How can a small protein grip a surface where charged side chains, exposed backbone and nonpolar patches lie side by side? Each polar group it buries gives up water and needs a new partner, while each nonpolar patch calls for a matching shape. Here the target is a bacterial LUD domain-containing protein, and the binder is a 91-residue minibinder. All structures and changes in binding come from computation, not experiment.

Target sequence: MADAAITWYHGERARKTVASLQKNGFEALYFGKKDEAVEEVLKRIPPEAKVGFGGSVTLRELDLVETLRSKGNTVYDHWQKGLTPEELRQVRMSHLVCDTFITSSNAITLDGRLVNIDHSGNRVAAMIFGPGSIIVVAGVNKIVKNVEAGLDRIKNFACPLNTHRRNDPTPCAKSTLCADCAMPGRLCRVTTIIEARPAASNNFTIILVGENLGY

Starting binder: SEAALRRRVARLAKRRLENGPDLTPEQRFKLARFYLQIINGQDVVENLAKAAGISLEELAAMSDDEIIALFDEMVSNPFMRAVALNDGDDF

Predicted complex (target, then binder):
């Protein structure tokens, strides 16, 4: 049973964040349970839609890739094993022109900004321009006070977890702390801050979930 | 056995890292990642064989020097590297 104070804390922060996101031109919703959020995502995706997925443990925990694939949607998932370099390139390019791009955000600020650091660049590029619609799903663990706290969360929490999972020989994969490394294979390469819905992106929805999701 | 092959490939990768002053920093990073993926139980030895167009049995029959040459090709050839290291796996 979740502590009522913890539930209150996350709920209040999520509602404030939703209001801020709406003020910044995004559509924004909050669901207490991940199953409710999954239902909402699926309602927004017609059976003929071609769906791109950003790299995210959140999306794996929601089983959205396999669910949409089983429903017959075309899915562009660059985490799929066994892709040749050309296939991988094509999948990443397809994120920019798909009907719906589903991703998470590394951090979302209380005043409604999306803070992300990306490796290959396709995820943040698709969040900025291209897809017909964008759906961001994020647990309450992604809500941060401001941009500075968001960057700290990514560099000292999300990134070390990802480099450890990936077996990257980076300092953060061993220490859990960012060393601002300049290694040739560094994971953290592109930082983006989305302050308001991009003007050309008419369908940009943020779904916050009252559970911890992903890193 | 597959476990014995994995242990052998891991030893050879570690040896190449220790005895490879000619590897560029980027090549060294990629080979180190490959080595770590083997010891943490990922299917990267199978992926290396797939990238090279050979079976695991054929890989096991290769000499140490031939396997080391595969590492050098893997870290230098974008096609082989993407398949062997699963370069789509990011965040």
């Amino acid at each position: 049973m979740a502590d009522a104070a913890i539930t209150w804390y996350h709920g209040e922060r999520a509602r404030k964040t939703v209001a801020s996101l709406q003020k910044n031109g995004f559509e924004a919703l909050y669901f207490g349970k991940k199953d409710e959020a999954v239902e909402e995502v699926l309602k927004r995706i017609p059976p003929e839609a071609k769906v791109g997925f950003g790299g995210s443990v959140t999306l794996r925990e929601l089983d959205l890739v396999e669910t949409l694939r089983s429903k017959g949607n075309t899915v562009y998932d660059h985490w799929q094993k066994g892709l040749t370099p050309e296939e991988l390139r094509q999948v990443r390019m397809s994120h920019l022109v798909c009907d719906t791009f589903i991703t998470s955000s590394n951090a979302i600020t209380l005043d409604g900004r999306l803070v992300n650091i990306d490796h290959s660049g396709n995820r943040v590029a698709a969040m900025i321009f291209g897809p017909g619609s964008i759906i961001v799903v994020a647990g309450v663990n992604k809500i941060v006070k401001n941009v500075e706290a968001g960057l700290d969360r990514i560099k000292n929490f999300a990134c070390p977890l990802n480099t450890h999972r990936r077996n990257d020989p980076t300092p953060c994969a061993k220490s859990t702390l960012c060393a601002d490394c300049a290694m040739p294979g560094r994971l953290c390469r592109v930082t983006t801050i989305i302050e308001a819905r991009p003007a050309a992106s008419n369908n940009f929805t943020i779904i916050l979930v009252g559970e911890n999701l992903g890193y | 056995s597959e476990a014995a092959l994995r242990r052998r490939v891991a030893r050879l990768a570690k040896r190449r890292l220790e005895n490879g002053p000619d590897l560029t920093p980027e090549q060294r990073f990629k080979l180190a990642r490959f080595y770590l993926q083997i010891i943490n139980g990922q299917d990267v030895v199978e992926n290396l064989a797939k990238a090279a167009g050979i079976s695991l049995e054929e890989l096991a029959a290769m000499s140490d020097d031939e396997i080391i040459a595969l590492f050098d090709e893997m870290v230098s050839n974008p096609f082989m590297r993407a398949v062997a290291l699963n370069d789509g796996d990011d965040f």

Each round mutates the reference, meaning the best binder so far.

Round 1 makes L36K in helix 2, where the leucine rests against target Asn167 and Pro169. The mutation is predicted to diminish binding and is dropped. Lysine keeps Asn167 and hydrogen-bonds to the target's Asp168 backbone, but leaves Pro169. The polar bond probably fails to repay the lost nonpolar packing.

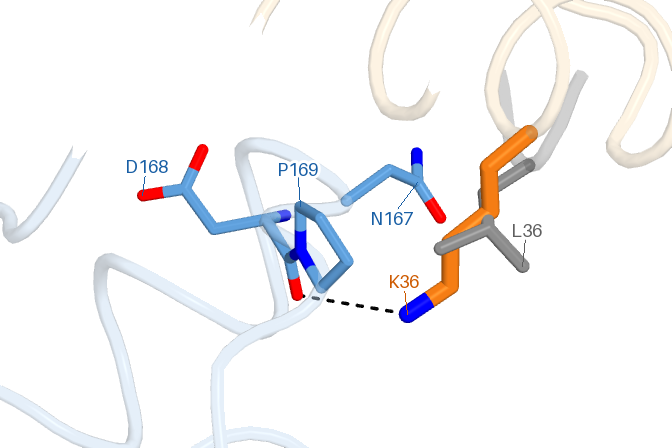
L36K beside target Asn167, Asp168 and Pro169, with the old side chain gray, the new one orange and target residues blue. These views use one predicted model apiece and draw its polar contacts as dashes; the text goes by what most predictions agree on, which may be fewer bonds.

Round 2 combines R33I and F91N. Arg33, in helix 2, forms a salt bridge with target Asp168, hydrogen-bonds to the Arg166 backbone and touches Pro169. The terminal Phe91 lies against target Ile117, Asn162 and Leu187. The pair is predicted to diminish binding sharply and is rejected. No reliable bound arrangement emerges; losing either the polar bonds or the aromatic packing could be responsible.

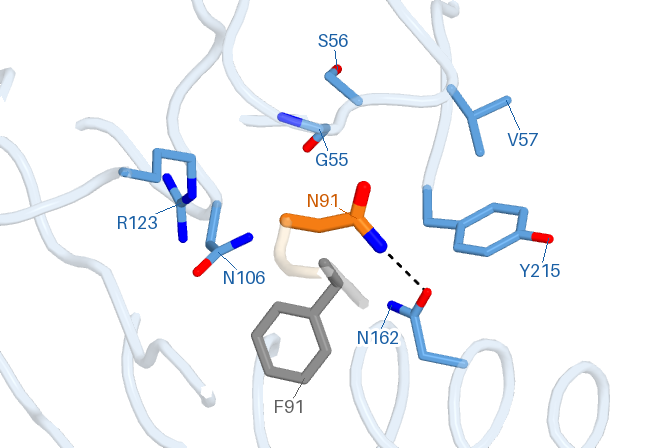
F91N with nearby target residues, including Asn106, Arg123 and Asn162.

Round 3 tries V83L in helix 6, where valine only grazes the target's Leu83, Thr84 and Pro85. Predicted binding is essentially unchanged, so the reference stands. Leucine packs against these residues and target Leu88, but contacts lost elsewhere, including binder Ala82 with target Pro85, may offset the gain.

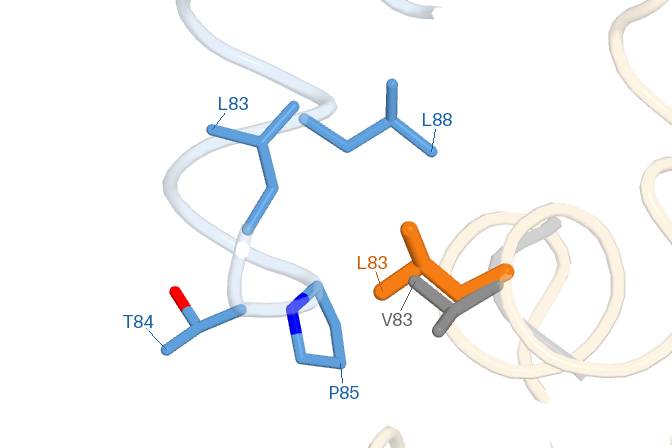
V83L near target Leu83, Thr84, Pro85 and Leu88, with the old binder laid onto the new pose.

Round 4 pairs E26F with K50D. Glu26 in helix 2 touches target Pro184, while Lys50 in helix 3 scarcely reaches target Gly82. Together they are predicted to boost binding, and this variant becomes the reference. Phe26 covers target Pro184 and Gly185, whereas Asp50 has no lasting contact. An aromatic ring plausibly suits this proline and glycine surface better than a carboxylate, though this round cannot separate the mutations.

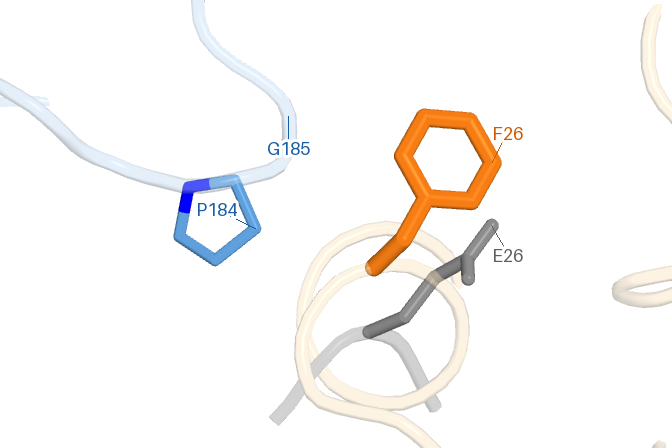
E26F beside target Pro184 and Gly185.

In round 5, R33Y replaces the arginine paired with target Asp168, and N40L replaces a helix 2 asparagine that hydrogen-bonds to target Asn167. This is predicted to diminish binding greatly, and neither is kept. The binder cannot be placed with confidence, perhaps because tyrosine lacks the positive charge and leucine's side chain cannot hydrogen-bond.

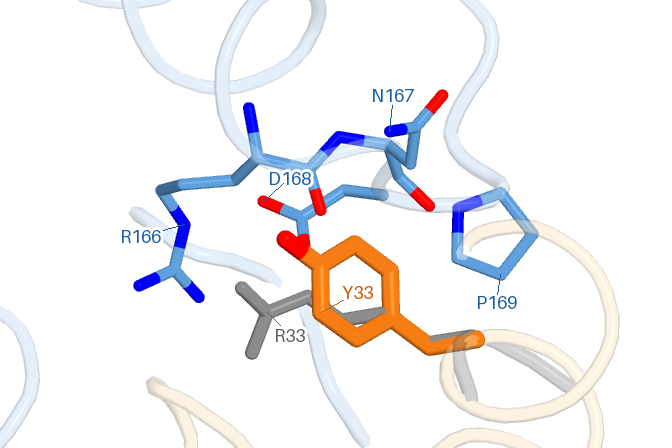
R33Y near target Arg166 through Pro169, with the variant laid onto the earlier design's pose.

Round 6 couples R33Y with A51I, at a helix 3 alanine that just brushes target Pro85. The combination is predicted to diminish binding severely and is discarded. Again the pose is uncertain. Suspicion falls on the shared loss of Arg33, although it is not tested alone.

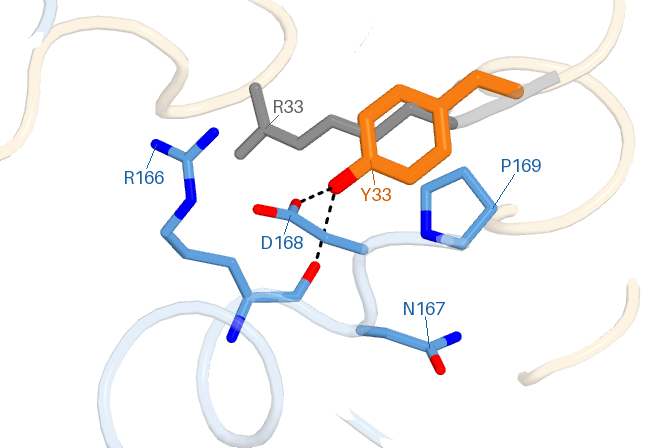
R33Y beside target Arg166, Asn167, Asp168 and Pro169.

Round 7 puts D89A and D90K in the binder's tail. In the reference, Asp89 forms a salt bridge with target Arg92, and Asp90 hydrogen-bonds to the target's Gly55 backbone. These mutations are predicted to diminish binding, so both aspartates stay. Ala89 makes only glancing contacts, and Lys90 lies against target Val57, Trp79 and the similarly charged Arg165. Binder Phe91 also loses some packing. An arginine-rich region probably prefers an acidic tail.

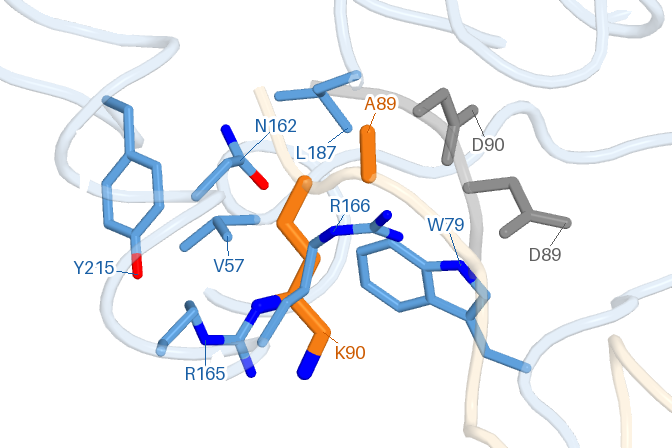
D89A and D90K near target Val57, Trp79, Asn162 and Arg165, with the old binder laid onto the new pose.

Round 8 makes F26E, exchanging the ring on target Pro184 and Gly185 for the starting glutamate. The reversal is predicted to diminish binding strongly, and Phe26 is retained. Glutamate touches only Pro184. Since binder Asp50 is still present, the comparison points to phenylalanine as the source of the gain in round 4.

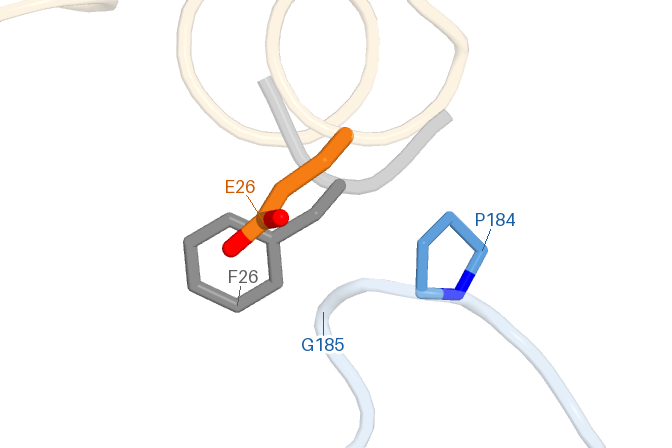
F26E beside target Pro184 and Gly185.

Round 9 tests R33W and Q37V, a helical turn apart. Arg33 bonds to target Arg166 and Asp168, and Gln37 leans on target Asn167. The pair is predicted to diminish binding steeply and is set aside. There is no trustworthy pose to inspect, but tryptophan's bulk presumably cannot substitute for arginine's charge.

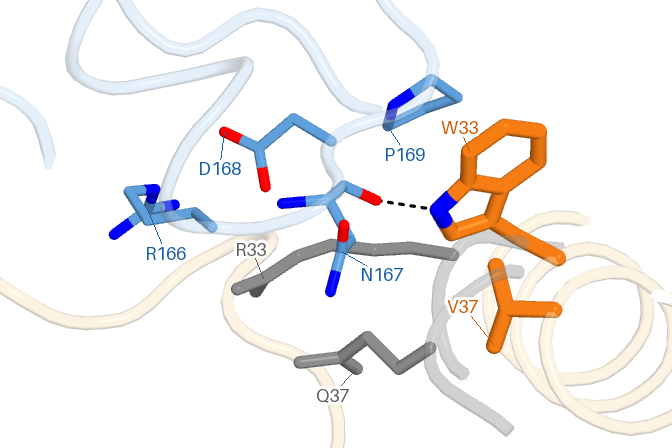
R33W and Q37V beside target Arg166 through Pro169.

Round 10 returns to V83L, now alongside Phe26 and Asp50, with the valine touching target Pro85 and Leu88. This time it is predicted to boost binding and joins the reference. The longer side chain also reaches target Leu83 and Thr84, likely burying more surface. Its partners match those in round 3, but no contacts are lost elsewhere, which may explain the difference. A mutation's value can depend on its background.

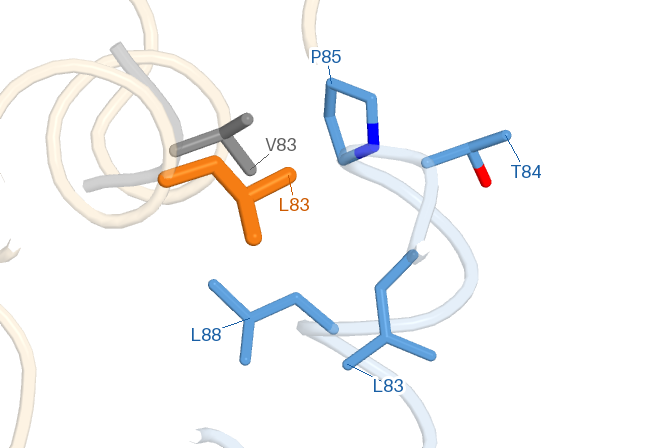
V83L beside target Leu83, Thr84, Pro85 and Leu88.

Round 11 introduces F29N in helix 2, where the ring spans target Pro169, Thr170, Met183 and Gly185. This single change is predicted to diminish binding greatly and is rejected. Asparagine retains only Gly185, apparently being too small and polar to bridge the two target segments.

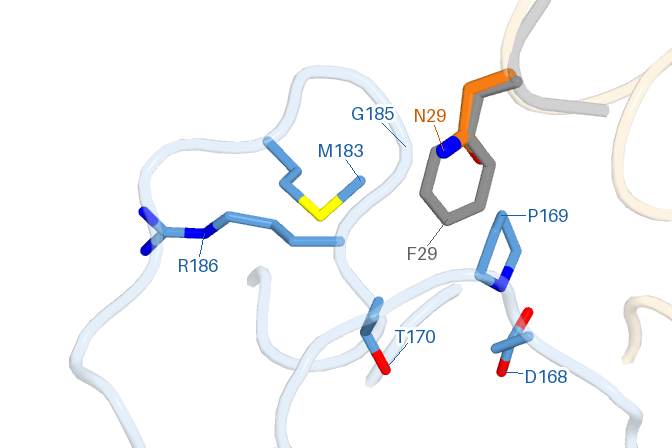
F29N with nearby target residues, including Pro169, Thr170, Met183 and Gly185.

Round 12 combines K30M and N86D. Lys30 in helix 2 hydrogen-bonds to target His119 but sits near positively charged Arg166; the binder's loop residue Asn86 has no steady partner. The pair is predicted to boost binding, and both are carried forward. Met30 settles against target Gly185, while Asp86 takes over from binder Asp87 in a salt bridge with target Arg166. Reduced repulsion, new packing and the rearranged charge pair could all contribute.

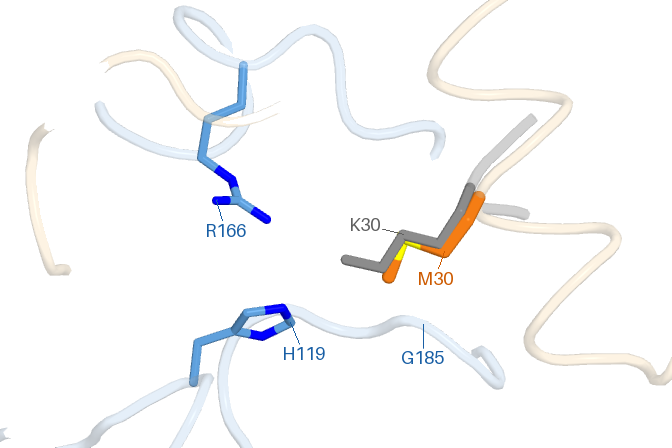
K30M beside target His119, Arg166 and Gly185.

Round 13 makes F29L and F91M. Phe29 bridges target Pro169 and Met183, and Phe91 now nestles among target residues including Ile117, Ile154, Ala158 and Leu187. Though both replacements are nonpolar, they are predicted to diminish binding sharply and are dropped. Leu29 gains target Pro184 but loses Thr170 and Gly185; Met91 loses target Asp118, Ile154 and Ala158. Ring shape seems to matter at one or both sites.

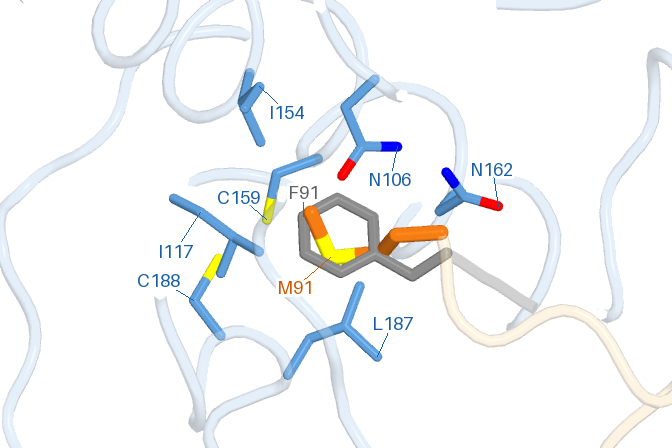
F91M among target residues including Ile117, Ile154, Cys159 and Leu187.

Round 14 joins F29W, enlarging the ring on target Pro169 and Met183, with R33S, shortening the partner of target Asp168. The changes are predicted to diminish binding severely, leaving the reference in place. Tryptophan keeps phenylalanine's contacts and adds target Pro184, while serine merely skims Pro169. The missing arginine bonds are the likelier cause, though tryptophan may share the blame.

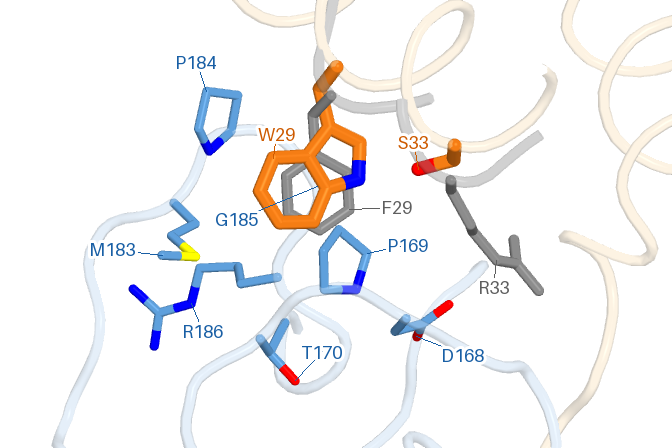
F29W and R33S near target Asp168 through Thr170 and Met183 through Arg186.

Round 15 tries M30R and N40T. Met30 touches target Gly185, and Asn40 hydrogen-bonds to target Asn167. Together the mutations are predicted to diminish binding greatly, and neither is adopted. Thr40 preserves the hydrogen bond, but Arg30 finds no stable partner and the binder shifts, losing some helix 6 packing. Restored positive charge or threonine's shorter reach might drive the shift.

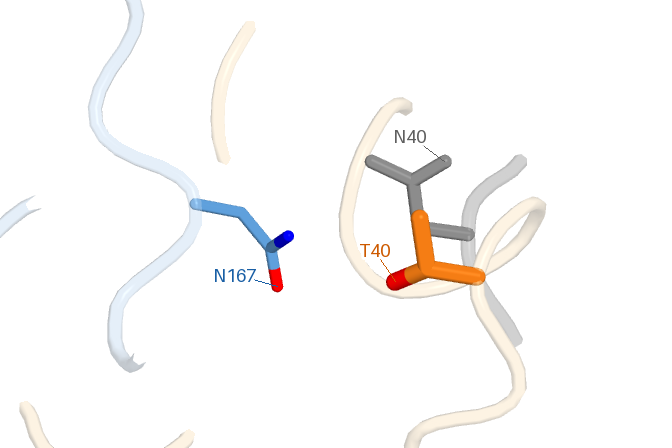
N40T beside target Asn167.

The best design is the reference from round 12, carrying E26F, K30M, K50D, V83L and N86D. It is predicted to bind far better than the start, and its interface is modelled with confidence.

Final binder: SEAALRRRVARLAKRRLENGPDLTPFQRFMLARFYLQIINGQDVVENLADAAGISLEELAAMSDDEIIALFDEMVSNPFMRALALDDGDDF

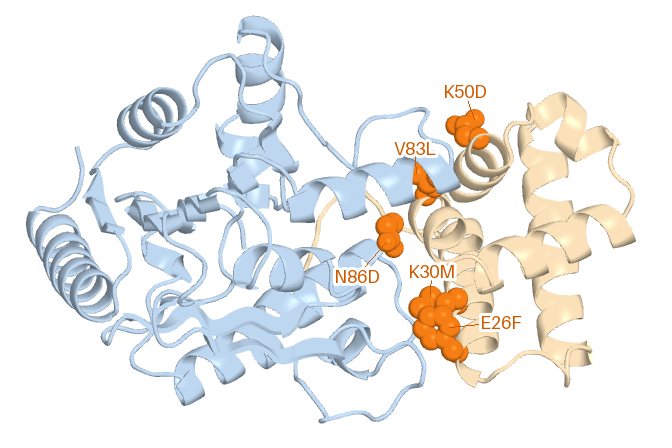
The final complex, with the target pale blue, the binder pale orange and side chains that differ from the start as orange spheres.

Against this target, the predictions favor a helix 2 that lays aromatic Phe26 and Phe29 on the target loops around Gly185 and Pro169; single mutations support both rings. They also favor Arg33 facing target Asp168, with the amides of Gln37 and Asn40 beside target Asn167, although that evidence comes from paired changes. In helix 6, binder Leu83 suits the patch around target Pro85, at least in the improved background.

Paired changes further support a neutral Met30 and an acidic tail, including Asp86, Asp89 and Asp90, that passes the target's arginines and ends with Phe91 in a largely nonpolar pocket. The predictions disfavor replacing Arg33, trading the interface rings for smaller or polar side chains, and placing positive charge at binder positions 30, 36 or 90.